Client: The target is acyl carrier protein from Bacillota, with this sequence: MLAKLKEIIASIMKIDVSGITEASRLKEDLKADSLDKINMLMALEEAYDIEMDEDEALAFKTVGDVVEYLAKEL

The starting antibody Fv, numbered sequentially along each chain, is: VH: EVKLVESGGGLVQPGGSLKLSCATSGFTFSEYGMYWVRQNSEKRLEWVAFIYYNGKLKFYADIVKGRFTISRDNAKNTLYLQMSRLKSEDTAMYYCTRAVNKRELLENPDGNPDDWGQGTLVTVSA VL: DIQMTQTTSSLSASLGDRVTISCRASQDISNFLNWYQQKPDGTVKLLIFYASKLVSGVPSRFSGSGSGTDYSLTISNLEQEDIATYFCQQDFSFPLTFGGGTKLEIL

Structure prediction before any mutation:
Amino acid sequence: MLAKLKEIIASIMKIDVSGITEASRLKEDLKADSLDKINMLMALEEAYDIEMDEDEALAFKTVGDVVEYLAKEL
Amino acid sequence: EVKLVESGGGLVQPGGSLKLSCATSGFTFSEYGMYWVRQNSEKRLEWVAFIYYNGKLKFYADIVKGRFTISRDNAKNTLYLQMSRLKSEDTAMYYCTRAVNKRELLENPDGNPDDWGQGTLVTVSA
Amino acid sequence: DIQMTQTTSSLSASLGDRVTISCRASQDISNFLNWYQQKPDGTVKLLIFYASKLVSGVPSRFSGSGSGTDYSLTISNLEQEDIATYFCQQDFSFPLTFGGGTKLEIL
């Protein structure tokens, strides 16, 4: 699950994802601006064929938050 | 050349409704998210709403949530803002803007920056 | 919500001057800061993104600097066409927020 999430992050952000952990913060550590975060979350929606609530999409702070959300949806 | 033309503004009473349009050309509209931004008489700028390129994700400023609906018609290259239960505080010049990925500007420096339309004026007055 | 503050609402300067416009964020925005120029006719253009990156076609006399909560826009060798209001805007998190603007006038 984390490995697939890192692939999506790499494709959207075009950064080295080797150091990313569940503790990594989307904004502060990955340097994702508002549009980057939206693009990553929509790529997750497509990859896992899920529908995200907009408030939940905005509330994610870390990579671990995303992993936890995906674990609930599966 | 990127072109954004807002329309549909006008004078309306409190509690009224208006639907704004933003006609676009010069780029592939269906590939970009869009914003509405407004500027009041004191010249303060306020983000109003966002819509994702496929229309599946929408965000609103708290002050307009539940009253405004952003939408798009990708076949017509047009962005919309349906405004309901209008208040005097909603009086502003309304601009549509293209949400351009700033990483794209770094990779392609000749790419289009985010452009704004000329605006359409909404006046809410008794 | 992240508040953006431009404490100087109006500046007057002469042609050829160097001016600096300040912008402060209520929290660290990690250089996700844009500078917009609004001309007197209402036309709005992006000048600078990521705090310091100049948009293609913007004159090199414009520059941006800062980090964390404190950011600046500098205009060197001021020209007549630089008469405008300048807004900072954070792109760190929704809601996207703008500073109150700094109106630049030529004496």

Consultant: Every structure here, and every verdict on whether binding strengthens, weakens or holds, is computed rather than measured.

Client: With H: and L: marking the heavy and light chains, and target residues unprefixed, what does H:L57->Y do?

Consultant: The leucine, in CDR-H2, rests against I38, M42 and E54. Predicted affinity rises with tyrosine, making this the best design so far. The ring keeps those contacts, reaches L41 and E45, and hydrogen-bonds to E45. Neighboring H:K56 gains contact with M42 and a salt bridge to E45. Tyrosine probably suits this helical patch by covering its hydrophobic residues while offering a hydroxyl to its acidic edge.

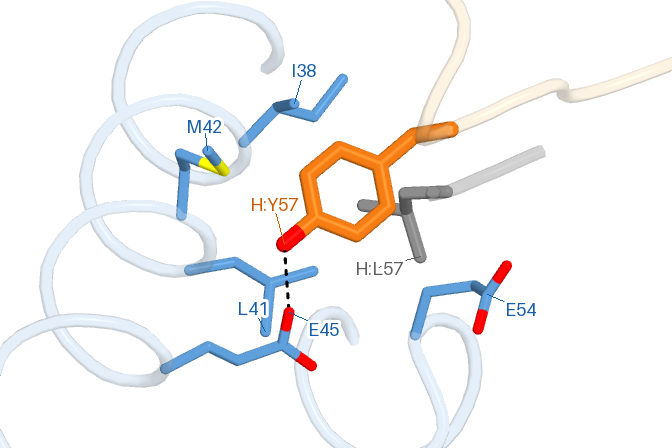
H:L57->Y beside I38, L41, M42, E45 and E54, with the old side chain gray, the new one orange and target residues blue. In every panel, a dashed line is a polar contact in that particular model; only those that persist from model to model count as bonds in the text.

Client: What about H:Y52->R together with H:Y53->E?

Consultant: In the same loop, H:Y52 lies against I38, N39 and M42 and hydrogen-bonds to N39, while H:Y53 only grazes M42. The calculation strongly disfavors the pair, so both tyrosines stay. No reliable bound arrangement emerges, leaving the new contacts unknown. Charges may be poorly tolerated beside this hydrophobic surface, but neither substitution can be blamed alone.

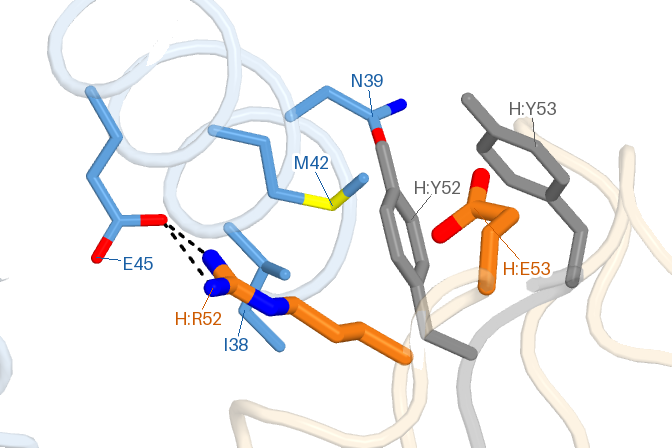
H:Y52->R and H:Y53->E with target residues I38, N39, M42 and E45.

Client: How does L:F32->L fare?

Consultant: This CDR-L1 phenylalanine covers the target loop at K31, A32 and D33. Leucine is favored and joins the best design so far. It keeps K31 and D33 but gives up A32, while L:D91 gains contact with D33 and a hydrogen bond to S34. The smaller side chain may let that neighbor settle closer to the target.

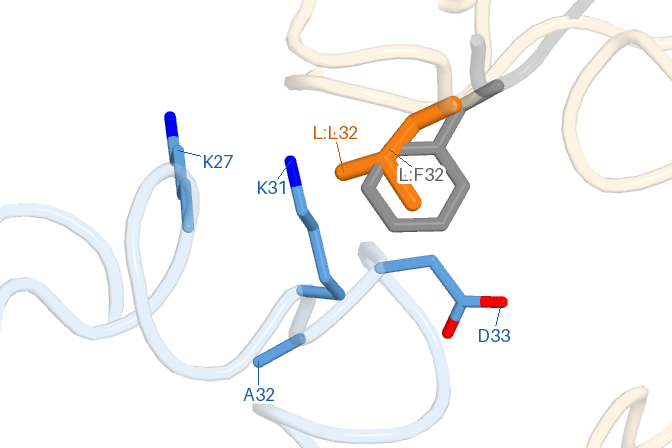
L:F32->L with target residues K27, K31, A32 and D33.

Client: And L:D91->S?

Consultant: This CDR-L3 aspartate touches the similarly charged D33 and hydrogen-bonds to S34 through both backbone and side chain. Predicted affinity falls with serine, so aspartate remains. The backbone bonds survive, but the side-chain bond and the D33 contact disappear. Those interactions seem to be worth more than relief from charge repulsion.

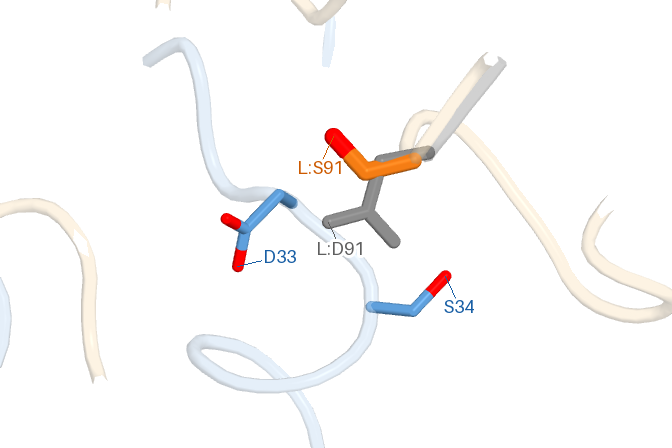
L:D91->S with target residues D33 and S34.

Client: Suppose H:Y52->M is combined with L:L32->F.

Consultant: The tyrosine contacts I38, N39 and M42, and the leucine K31 and D33. This design is heavily disfavored and is set aside. Methionine still meets I38 and M42 but loses N39, including the hydrogen bond. Phenylalanine regains A32, while L:D91 loses the interactions it acquires alongside leucine. That reversal undoes an earlier gain, and losing N39 plausibly adds to the cost.

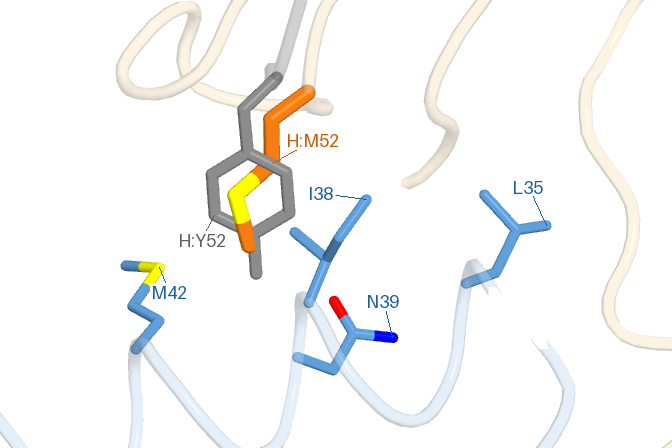
H:Y52->M with target residues L35, I38, N39 and M42.

Client: What happens with L:N31->D?

Consultant: This CDR-L1 asparagine has no consistent contact with the target. Predicted affinity is essentially unchanged, and the substitution is not carried forward. Aspartate merely brushes K31, probably too loosely for the opposite charges to matter.

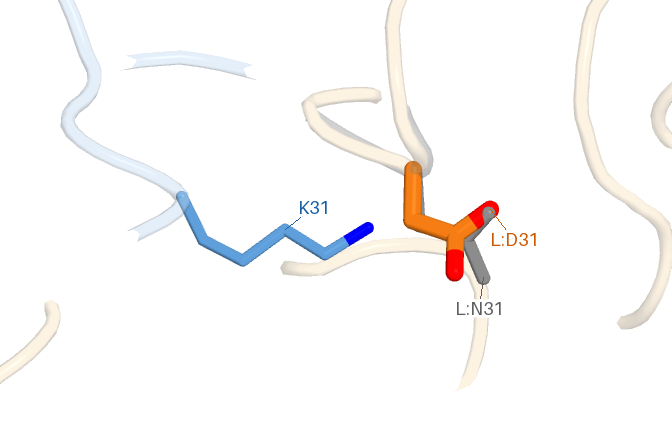
L:N31->D with target residue K31.

Client: How about H:Y52->N plus L:S30->N?

Consultant: The tyrosine sits on I38 and M42 and bonds to N39, while the CDR-L1 serine touches E28. Predicted affinity falls sharply, and neither substitution is kept. H:N52 holds only M42. L:N30 hydrogen-bonds to K31 and the backbone of K27 and E28, but elsewhere H:Y57 loses I38 and H:E107 loses its salt bridge to K14. Lost aromatic packing may outweigh the new bonds, though the two effects cannot be separated.

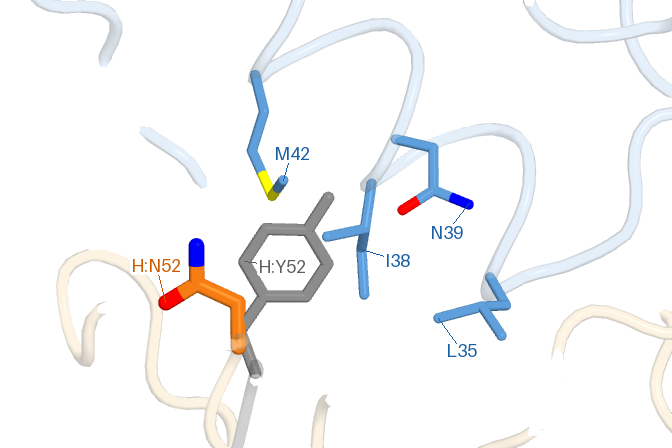
H:Y52->N with target residues L35, I38, N39 and M42.

Client: What does L:S30->H do by itself?

Consultant: The serine's partner is again E28. Histidine is disfavored by the calculation, so serine stays. The ring also touches E28, while L:F92 loses a backbone hydrogen bond to K27 and H:R103 gains packing against D36. Extra bulk may disturb the neighboring loop, but the contacts give no clear explanation.

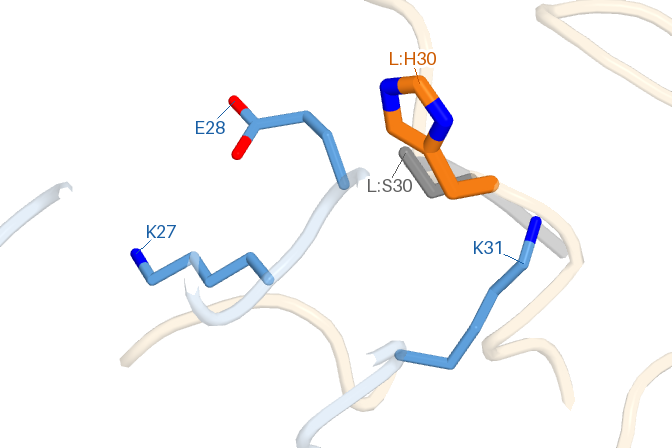
L:S30->H with target residues K27, E28 and K31.

Client: And L:L32->A?

Consultant: Leucine leans on K31 and D33. With alanine, predicted affinity falls, and leucine is retained. Alanine scarcely reaches D33, and L:D91 again loses its D33 contact and side-chain bond to S34. A new salt bridge from H:K102 to D33 apparently cannot compensate. Since leucine beats both phenylalanine and alanine, an intermediate size seems to fit here.

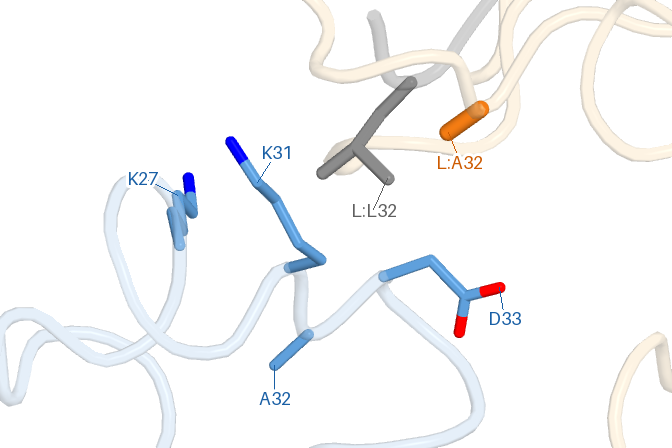
L:L32->A with target residues K27, K31, A32 and D33.

Client: What comes of L:I29->P with L:F92->W?

Consultant: The CDR-L1 isoleucine makes no lasting target contact. The CDR-L3 phenylalanine lies against K27 and bonds to it through its own backbone. The calculation favors the pair, and both enter the best design so far. Tryptophan spreads across L26, K27, A32 and K37, with a backbone hydrogen bond to K37, while proline just skims K27. L:D28 also gains a hydrogen bond to K27, and H:R103 one to the M13 backbone. The broader ring may fill this surface better and proline may steady its loop, but the credit belongs to the pair.

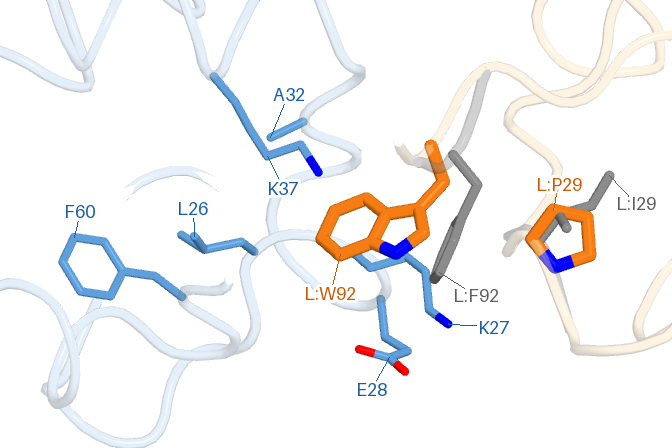
L:F92->W and L:I29->P with target residues L26, K27, E28, A32, K37 and F60.

Client: In that setting, what does H:Y57->L do?

Consultant: Tyrosine spans I38, L41, M42, E45 and E54, with its hydrogen bond to E45. Predicted affinity falls steeply, so tyrosine stays. Leucine reaches neither L41 nor E45, and the H:K56 salt bridge to E45 goes too. This mirrors the first design and supports the value of reaching that part of the helix.

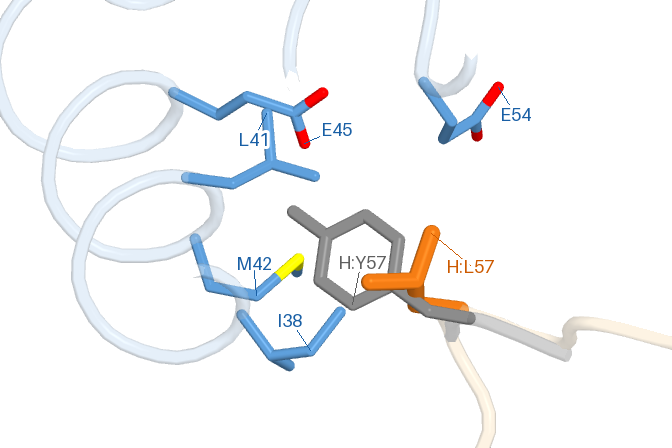
H:Y57->L with target residues I38, L41, M42, E45 and E54.

Client: And H:Y57->H?

Consultant: This replaces the same tyrosine, stretching from I38 and M42 to E45. Histidine is disfavored and is not adopted. It hydrogen-bonds to E45 and E54 and touches L41, but lets go of I38 and M42. Bonds to the acidic edge therefore appear insufficient without the hydrophobic coverage, and tyrosine supplies both.

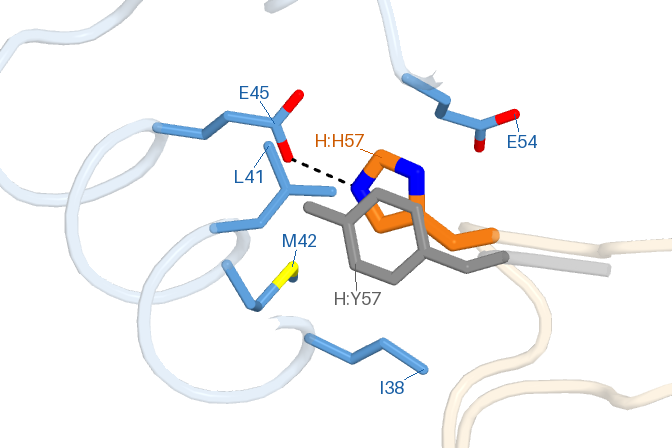
H:Y57->H with target residues I38, L41, M42, E45 and E54.

Client: What about L:L32->W alongside L:D91->L?

Consultant: The leucine contacts K31 and D33, and the aspartate hydrogen-bonds to S34. A large fall in predicted affinity leaves the best design so far unchanged. L:W32 hardly meets K31, and L:L91 only grazes D33, with no bonds to S34. H:R103 also loses its bonds to the M13 and L30 backbone. Crowding and the loss of a polar partner could both contribute.

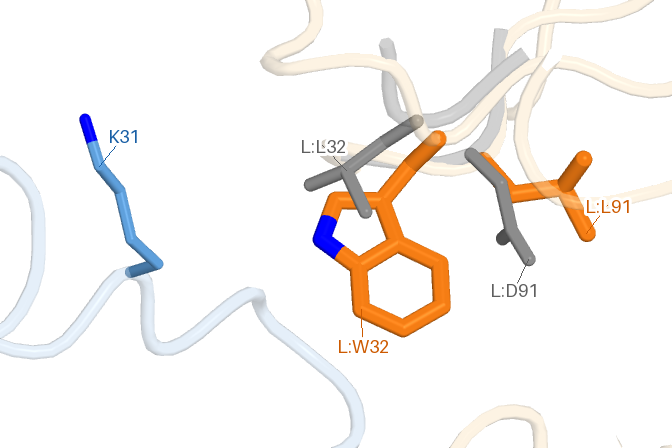
L:L32->W and L:D91->L near target residue K31, with the old binder laid onto the new pose.

Client: How do L:L32->V and L:F94->T fare together?

Consultant: Leucine rests on K31 and D33, while the CDR-L3 phenylalanine meets S34, I38 and L58. The combination is strongly disfavored and is dropped. Valine keeps only D33, and threonine makes just a glancing contact with S34. Shrinking both side chains probably sacrifices too much packing, though their separate costs are unknown.

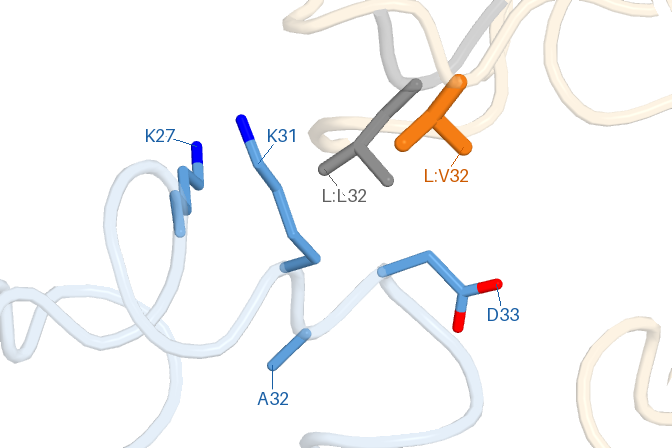
L:L32->V with target residues K27, K31, A32 and D33.

Client: And H:N54->S with H:R103->L?

Consultant: The CDR-H2 asparagine only brushes M42. The CDR-H3 arginine lies against M13 and D36, forms a salt bridge with D36, and hydrogen-bonds to the backbone of M13, L30 and K31. Predicted affinity falls a long way, so neither substitution is kept. Serine has no stable contact, and leucine touches only K14. Losing the arginine's polar network is the likelier cause, although no design isolates it.

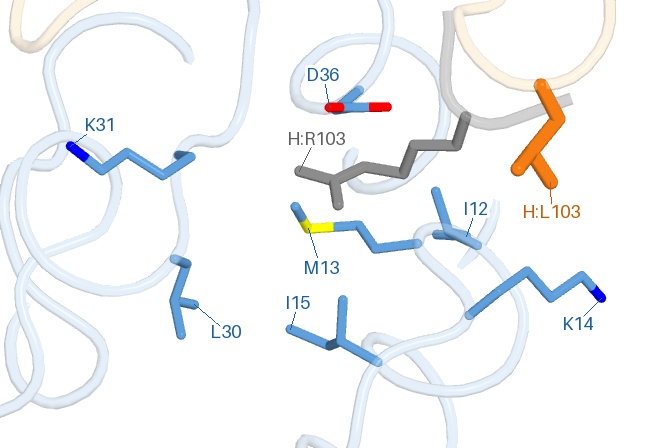
H:R103->L with target residues including M13, K14, L30, K31 and D36.

Client: Which design is best overall?

Consultant: The one carrying H:L57->Y, L:I29->P, L:F32->L and L:F92->W. Its predicted affinity is far above that of the start, and its interface is modelled with confidence. Its sequence is: VH: EVKLVESGGGLVQPGGSLKLSCATSGFTFSEYGMYWVRQNSEKRLEWVAFIYYNGKYKFYADIVKGRFTISRDNAKNTLYLQMSRLKSEDTAMYYCTRAVNKRELLENPDGNPDDWGQGTLVTVSA VL: DIQMTQTTSSLSASLGDRVTISCRASQDPSNLLNWYQQKPDGTVKLLIFYASKLVSGVPSRFSGSGSGTDYSLTISNLEQEDIATYFCQQDWSFPLTFGGGTKLEIL

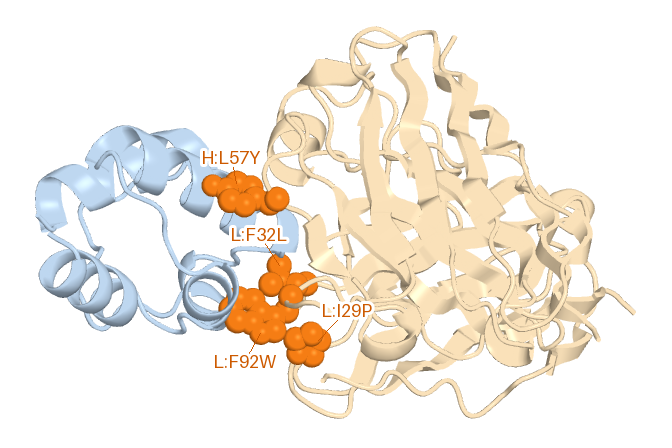
The whole final complex, with the target pale blue, the binder pale orange and side chains that differ from the start as orange spheres.

Client: So what does this target want from a binder?

Consultant: The predictions favor aromatic cover over the helical surface around I38 and M42, with polar groups reaching its edges. The clearest case is H:Y57, which combines packing with a bond to E45, supported by H:K56. H:Y52, H:F50, H:F59 and L:F94 complete that cover. Around the K31 to S34 stretch, they favor a medium hydrophobic side chain, L:L32, and the hydrogen bonding of L:D91. Nearby, they favor the broad ring of L:W92 together with L:P29. H:R103 and H:E107 provide the modelled charge partners for D36 and K14.

The predictions argue against leucine or histidine in place of H:Y57, much larger or smaller residues at L:L32, histidine at L:S30, and removing L:D91 merely because another acid is close. Every design replacing H:Y52, H:R103 or L:F94 is strongly disfavored, though each carries a second substitution. Avoid trading away hydrophobic packing for extra hydrogen bonds, which do not make up for it in these calculations.